Scientist: The target is a ubiquitin-like domain-containing protein from Aphis gossypii.

Target sequence: MAESKGDAPENRITIKVESSIVGHYDTVFYSMKKTSKIQILMNAYCERTGFDIRSIRFVFNNRVISERVTPSFLEMEDGSEIYVHRAQGGPDDYNNLYLL

Starting minibinder: PPPMPVKVAMILDYEGNRYIVLLYEDENGEERALWFNLKTGELKVTKDVDGALAILDKNKKKRRWLTRAEFEKHKDEIRRKLAQ

Structure prediction before any mutation:
């Protein structure tokens, strides 16, 4: 106990990110802890692609996901898929909800 | 006016009530957490989005995603109460 360096928990998953943006079709894989905010993945994706984070939406299981949630919150498993499209691109296709 | 996008929509059984919990961006782009009590019809809005997420995260067995049909069923009442 006192001399253990702490075991590495088995809480990392690989997430597949697929762009459906015309002219920018691509697939990128990210490894992250299930307890880390999705913001990390979103920022890394935008840094890699040059997209403004406010111009695109990240979708999991037909729901636009908030940057504030975690893979654990979303109950993601290894190999889960996130889809990326333009923020103006048809809210009904991805179960987008609007309160106004 | 720009839409107020909903980023998280869940039903949660919590402390003897059933809530619709919405995380959304208001008209100024500010994130809000909305709690609509299905038992009482009362609505509460807070800036404490992280607190709402923590409650939802701690209660995975008592929560589920809100369906589009359920959202549309309650949307007009929620909008009306927000306007008050």
């Amino acid at each position: 106990m006192a001399e253990s360096k702490g075991d590495a928990p088995e809480n990392r998953i690989t997430i597949k990110v697929e762009s459906s943006i015309v002219g920018h079709y691509d697939t990128v894989f990210y490894s992250m802890k299930k307890t880390s905010k999705i913001q990390i993945l979103m920022n890394a994706y935008c840094e890699r692609t040059g997209f403004d984070i406010r111009s695109i939406r990240f979708v999991f299981n037909n729901r636009v996901i908030s940057e504030r949630v975690t893979p654990s919150f979303l109950e993601m498993e290894d190999g889960s898929e996130i889809y990326v499209h333009r923020a103006q691109g048809g809210p009904d296709d991805y179960n987008n909800l609007y309160l106004l | 006016p720009p839409p107020m996008p909903v980023k998280v929509a869940m039903i949660l059984d919590y402390e003897g009530n059933r809530y619709i919990v919405l995380l959304y961006e208001d008209e100024n782009g500010e994130e809000r957490a909305l709690w609509f009590n299905l038992k009482t019809g009362e609505l509460k809005v807070t800036k404490d989005v992280d607190g709402a997420l923590a409650i939802l995260d701690k209660n995975k067995k008592k929560r589920r995603w809100l369906t589009r049909a359920e959202f549309e069923k309650h949307k007009d009442e929620i909008r009306r109460k927000l306007a008050q």

Every structure and binding effect discussed here is computed rather than measured.

The first mutation is P to I at position 1, where the binder's proline rests against target L100. Would this variant be predicted to bind more weakly or more strongly than the starting design?

Colleague: Probably neither; roughly equal. Isoleucine meets the same leucine, so either nonpolar side chain seems to serve. The starting design remains the parent, which changes only when a variant outperforms it.

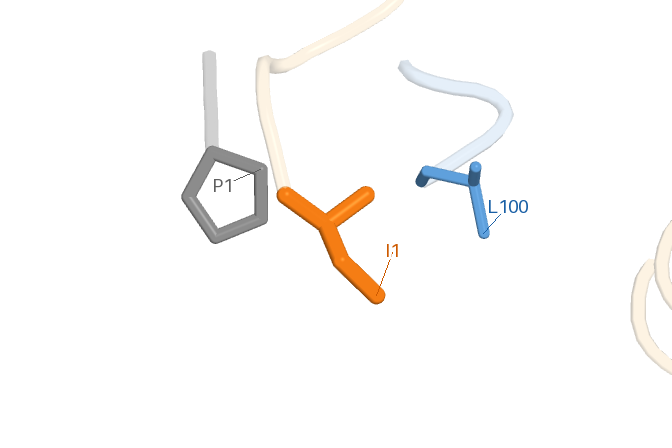
P to I at position 1 beside target L100, with the old binder overlaid on the new pose, the old side chain gray, the new one orange and target residues blue. Each close-up shows one of several predicted models, with close polar atoms joined by dashes; the text counts only contacts that most of the models share.

Scientist: L82, in the binder's second helix, only grazes target L99. Would L to K at position 82 give a stronger or weaker candidate?

Colleague: Neither; it is predicted to be equivalent. Lysine lies against L99, presumably using its hydrocarbon stem, but brings no advantage.

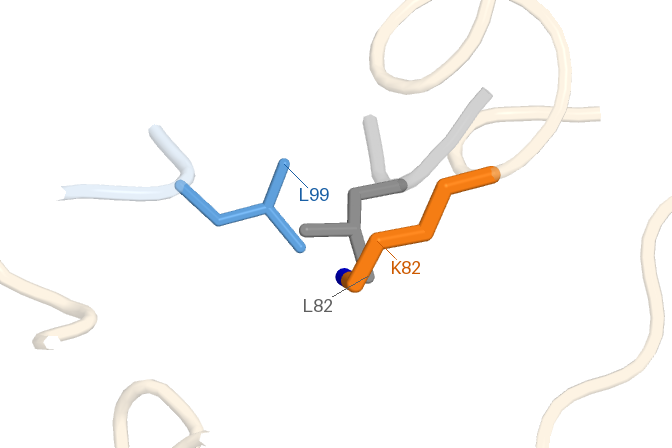
L to K at position 82, with target L99.

Scientist: Next come V to I at position 49 and R to Y at position 63. Binder V49, in the first helix, touches target R68, while binder R63 lies against target F73 and hydrogen-bonds to its backbone. Does this variant enhance predicted binding?

Colleague: No, it is predicted to reduce binding. Isoleucine keeps the R68 contact, but tyrosine loses the hydrogen bond and hardly reaches F73. That loss is a plausible cause, though the two mutations cannot be separated.

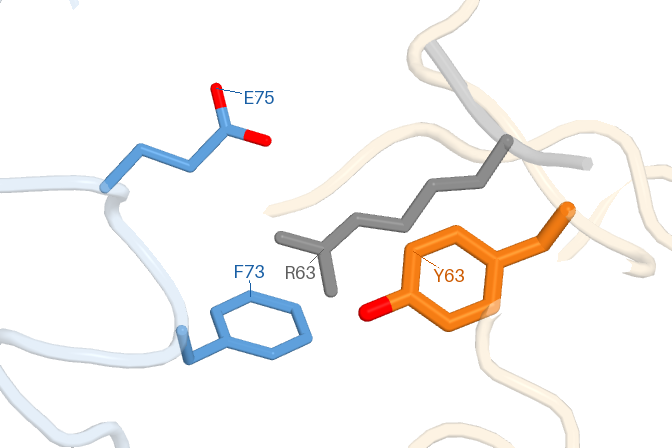
R to Y at position 63, with target F73 and E75.

Scientist: Would D to E at position 57 and K to R at position 75 make the binder better? D57, in the first helix, contacts target F73, and K75, in the second, brushes target Y98 and L99.

Colleague: Probably, yes, and this variant becomes the parent. E57 has little contact with F73, while R75 hydrogen-bonds to the backbone of L99. The target's tail also slides along the binder's opening loop: binder M4 and V6 now pair backbones with L100 and Y98 instead of L99 and L97. Arginine may anchor this arrangement, but neither mutation can take sole credit.

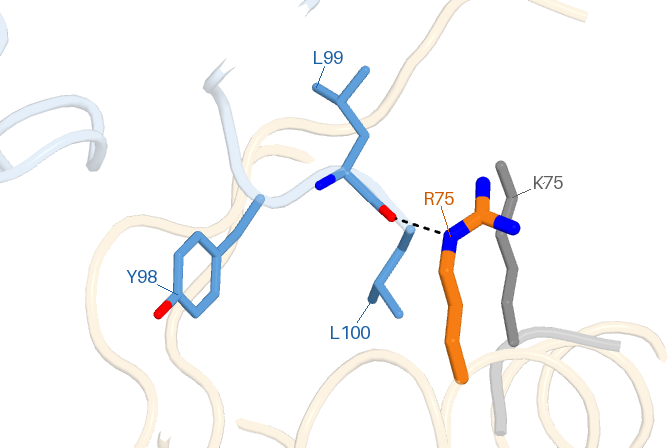
K to R at position 75, with target Y98, L99 and L100.

Scientist: Now V to I at position 6 and E to D at position 31. V6 pairs with and touches target Y98. Binder E31, on a strand, hydrogen-bonds to target S66 and forms a salt bridge with target R68, close to target E67. Would predicted binding be weaker or stronger than the parent's?

Colleague: Probably neither; about the same. The binder repositions, and I6 pairs with L97 while touching L97 through L99, restoring the earlier tail alignment. The shorter D31 loses S66 but keeps the salt bridge, which may matter more.

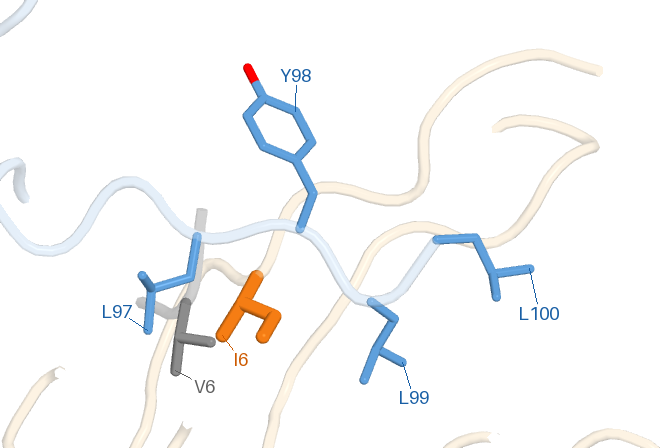
V to I at position 6, with target L97 through L100.

Scientist: Binder T67 sits in the loop just before the second helix and skims target Y98. Would T to Y at position 67 be a stronger or weaker candidate?

Colleague: Much weaker, the predictions suggest. Tyrosine only grazes target R63, and the tail slips to its earlier alignment. The previous variant tolerated that slip, so the contacts explain little. Threonine often caps the start of a helix, and losing that role could disturb the binder.

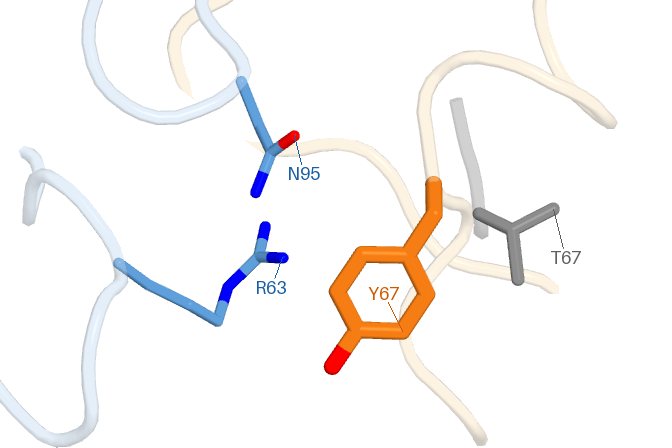
T to Y at position 67, with the old binder overlaid on the new pose and target R63 and N95 drawn.

Scientist: Consider W to F at position 65 with R to F at position 68. Binder W65 lies against target R63, F73 and L74. Binder R68, in the second helix, hydrogen-bonds to the backbone of target N96 and L97 and touches Y98. Is this pair expected to enhance binding?

Colleague: No, predicted binding is unaltered. F65 keeps those neighbors and adds target E75. F68 gives up the bonds to N96 and L97 but retains the contact with Y98 and a main-chain hydrogen bond to it. A large side chain may be enough at both sites.

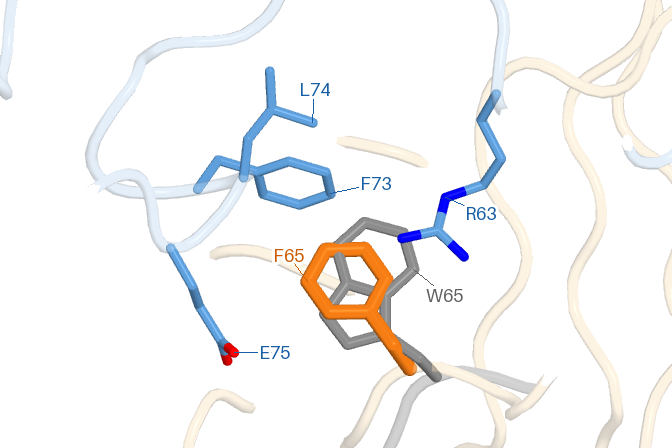
W to F at position 65, with target R63, F73, L74 and E75.

Scientist: Binder D50, in the first helix, forms a salt bridge with target R68. Would D to L at position 50 improve the binder?

Colleague: Probably not; it looks worse. Leucine scarcely meets the arginine, and the tail slips again. The likely cost is the missing negative charge, which a nonpolar side chain cannot replace.

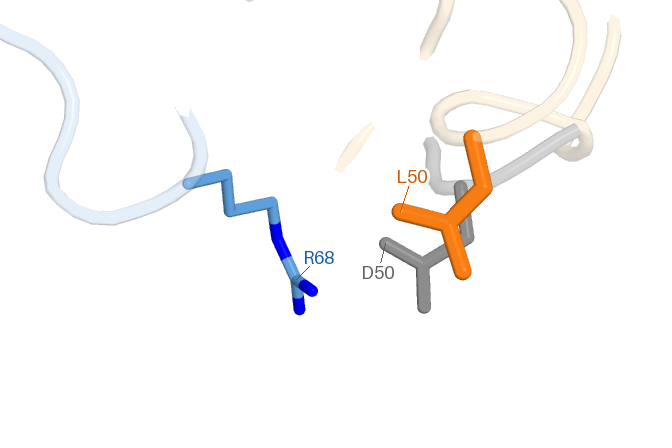
D to L at position 50, with target R68.

Scientist: Binder F71, in the second helix, nestles against target Y98, L99 and L100. With F to Y at position 71, would binding be expected to weaken or strengthen?

Colleague: Weaken, most likely. Tyrosine gains a hydrogen bond to the Y98 backbone, but its ring now meets L97 and L99 in a shifted tail. The hydroxyl may sit poorly among leucines, so an extra hydrogen bond need not be a gain.

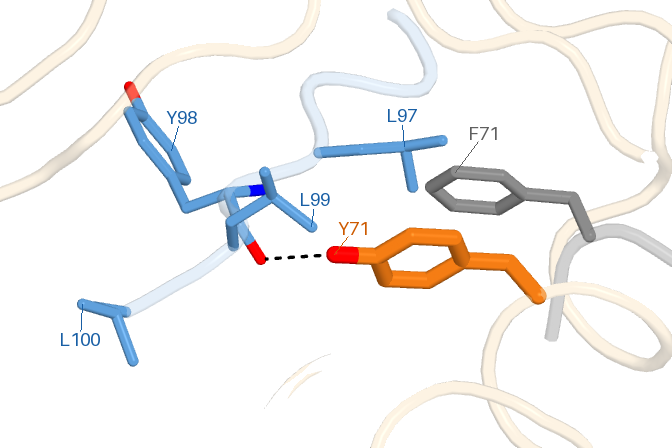
F to Y at position 71, with target L97 through L100.

Scientist: The parent's R68 still holds the backbone of target N96 and L97 and leans on Y98. Would R to S at position 68 make a stronger or weaker candidate?

Colleague: Weaker, by prediction. Serine loses these interactions and just brushes L97. Since phenylalanine was tolerated here alongside F65, the problem seems to be lost bulk more than lost charge.

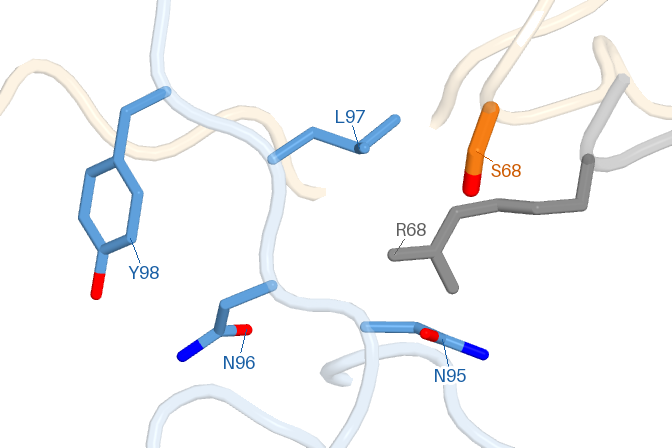
R to S at position 68, with target N95 through Y98.

Scientist: Next are K to L at position 7 and L to F at position 53. Binder K7, on the first strand, touches target V64 and S66 and forms a salt bridge with E67. Binder L53, in the first helix, meets target R68, V69 and F73. Do these mutations enhance modelled binding?

Colleague: No, they are predicted to reduce it sharply. L7 keeps only S66, while F53 retains leucine's neighbors. The lost charge pair and V64 contact are suspects, but crowding by the larger ring could also contribute.

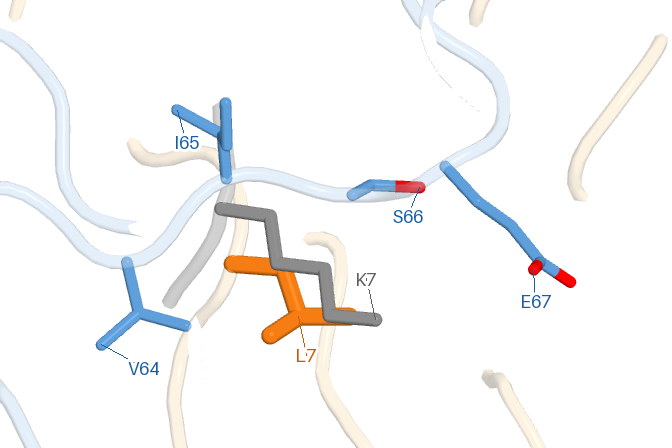
K to L at position 7, with target V64, I65, S66 and E67.

Scientist: Would V to I at position 6 help together with Y to F at position 24? V6 pairs with target Y98, and binder Y24, on the second strand, touches target L100.

Colleague: Probably not; it looks worse. The binder moves, I6 again pairs with L97, and F24 meets L99. Both variants carrying I6 shift this way, yet the earlier one held level, so the shift alone cannot explain the decline.

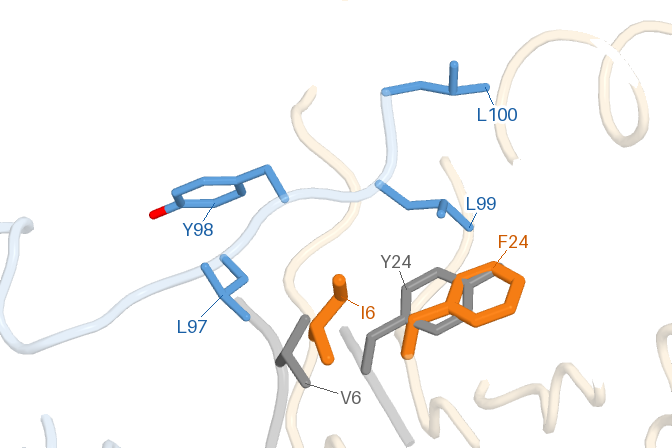
V to I at position 6 and Y to F at position 24, with target L97 through L100.

Scientist: Take L to V at position 56 and R to K at position 75. Binder L56 rests on target F73, and R75 hydrogen-bonds to the backbone of target L99. Would this variant be predicted to bind more weakly or more strongly than the parent?

Colleague: More weakly, the predictions suggest. Valine still reaches F73, while lysine bonds to the Y98 backbone and touches L99 as the tail slides back. This fits a preference for arginine, although the smaller valine may share the blame.

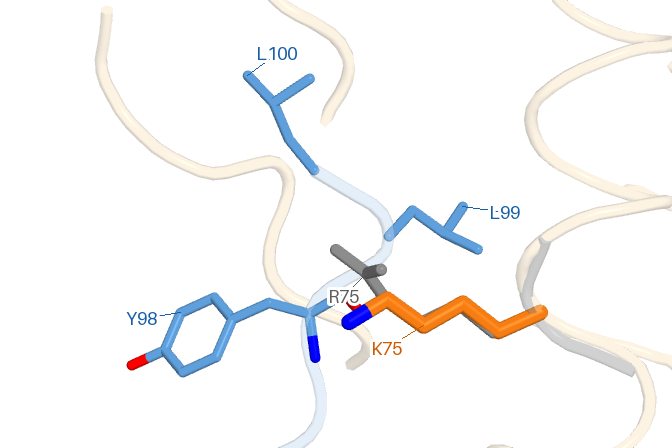
R to K at position 75, with the old binder overlaid on the new pose and target Y98, L99 and L100 drawn.

Scientist: Back to binder T67 and its faint contact with target Y98. Would T to L at position 67 be a stronger or weaker candidate?

Colleague: Weaker, it seems from the prediction. Leucine finds no lasting partner on the target, and the tail slips. Neither leucine nor tyrosine caps a helix as threonine can, which supports a structural role for this position.

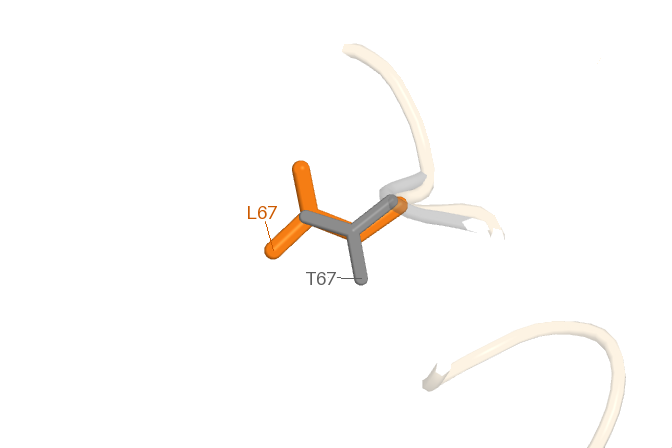
L replaces T at position 67, with the old binder overlaid on the new pose and no target residue near enough to draw.

Scientist: Binder N17, on the second strand, makes no consistent contact with the target. Is N to K at position 17 expected to enhance binding?

Colleague: Yes, it is predicted to, and this variant is the new parent. Lysine does not engage the target either. Elsewhere, binder V6 gains target L99 and binder A9 loses Y98, but these changes offer no clear explanation.

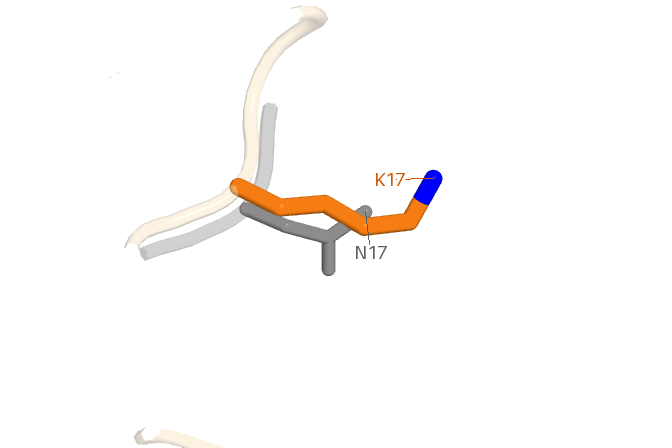
N to K at position 17, with no target residue near enough to draw.

Scientist: Binder L23, on the same strand, also stays clear of the target. Would L to I at position 23 make the binder better?

Colleague: Probably, yes, so it is carried forward too. Isoleucine makes no direct contact, but binder E31 no longer sits close to the like-charged target E67. Beta-branched residues also favor strands, so isoleucine may steady the sheet that presents L22 and Y24 to the target.

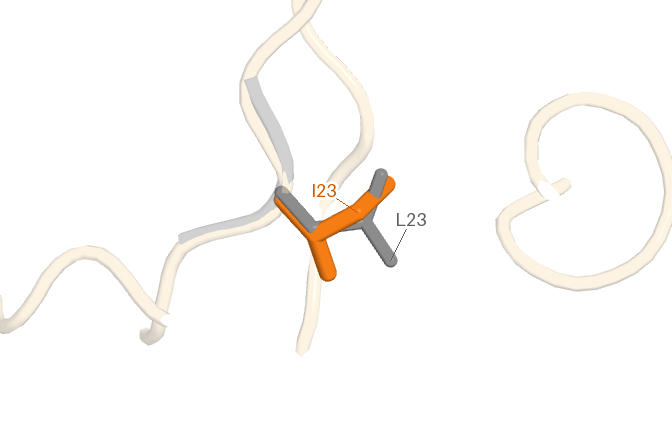
L to I at position 23, with no target residue near enough to draw.

Scientist: Binder M4 pairs backbones with target L100 and lies against it. Would M to S at position 4 be predicted to weaken or strengthen binding?

Colleague: Probably neither; it comes out roughly level. Serine loses the side-chain contact but keeps the backbone bond. Binder I78 and L82 now meet L100 while F71 lets go, which may compensate.

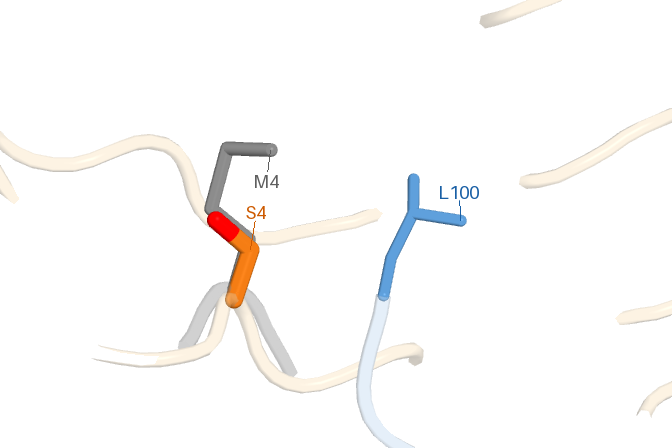
M to S at position 4, with target L100.

Scientist: What about Y to F at position 24 alone, where the tyrosine touches target L100? Is that a stronger or weaker candidate?

Colleague: Neither; the prediction is equivalent. Phenylalanine keeps the L100 contact, so the hydroxyl appears dispensable. The earlier decline alongside I6 may reflect that combination, though the parent has changed since.

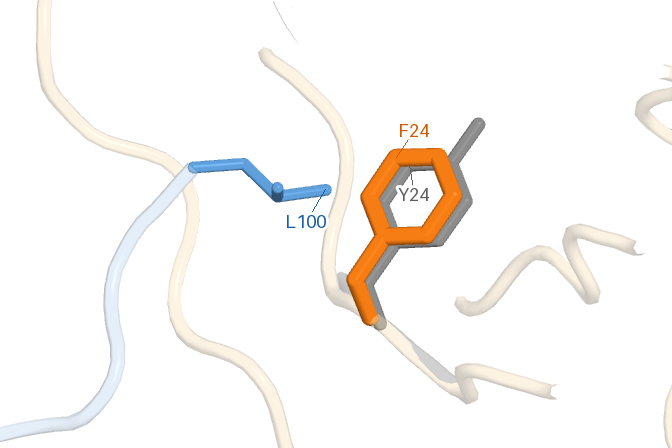
Y to F at position 24, with target L100.

Scientist: Binder E31 hydrogen-bonds to target S66 and forms a salt bridge with target R68. Does E to K at position 31 enhance computed binding?

Colleague: No, predicted binding falls steeply. Lysine finds a salt bridge with target E67, but loses S66 and puts positive charge beside R68, and the binder shifts. Aspartate was tolerated here alongside I6, so negative charge facing that arginine is probably what counts.

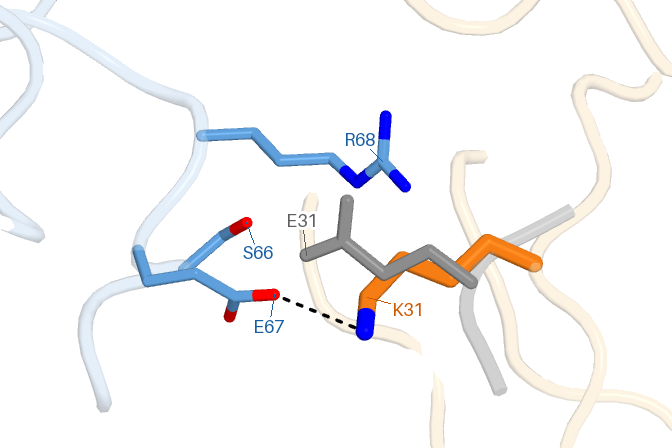
E to K at position 31, with target S66, E67 and R68.

Scientist: Which design comes out best overall?

Colleague: The one with N to K at position 17, L to I at position 23, D to E at position 57 and K to R at position 75. It is predicted to bind far better than the starting design, with a confidently modelled interface.

Final sequence: PPPMPVKVAMILDYEGKRYIVLIYEDENGEERALWFNLKTGELKVTKDVDGALAILEKNKKKRRWLTRAEFEKHRDEIRRKLAQ

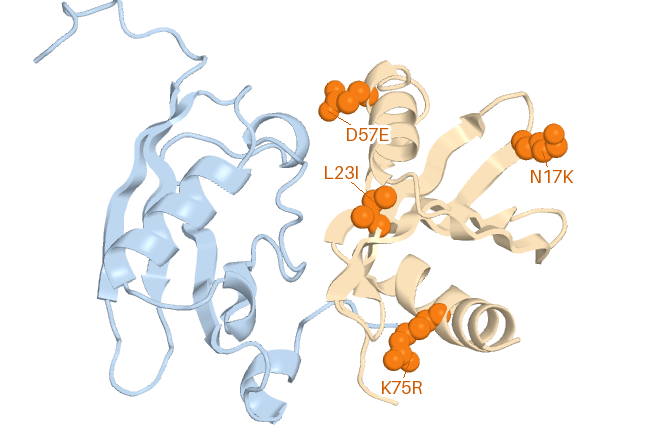
The whole final complex, with the target pale blue, the binder pale orange and side chains that differ from the start as orange spheres.

Scientist: What does this target want from a binder?

Colleague: The predictions favor holding it in three places. Its tail, N96 through L100, takes backbone pairing from binder positions 4 and 6, nonpolar contact from L22, F71 and an aromatic ring at 24, a large side chain at 68, and probably arginine at 75. The patch around target F73 suits hydrophobic V8, M10, L53 and L56, with an aromatic residue at 65 and arginine at 63. Its charged surface favors acidic residues at binder positions 31 and 50 facing target R68, with binder E25 meeting target R57 and binder K7 lying along target V64 through S66.

Away from direct contact, the predictions favor K17, I23 and keeping T67. They argue against positive charge at 31, leucine at 50, tyrosine at 71, serine at 68, bulky replacements at 67, and combining leucine at 7 with phenylalanine at 53.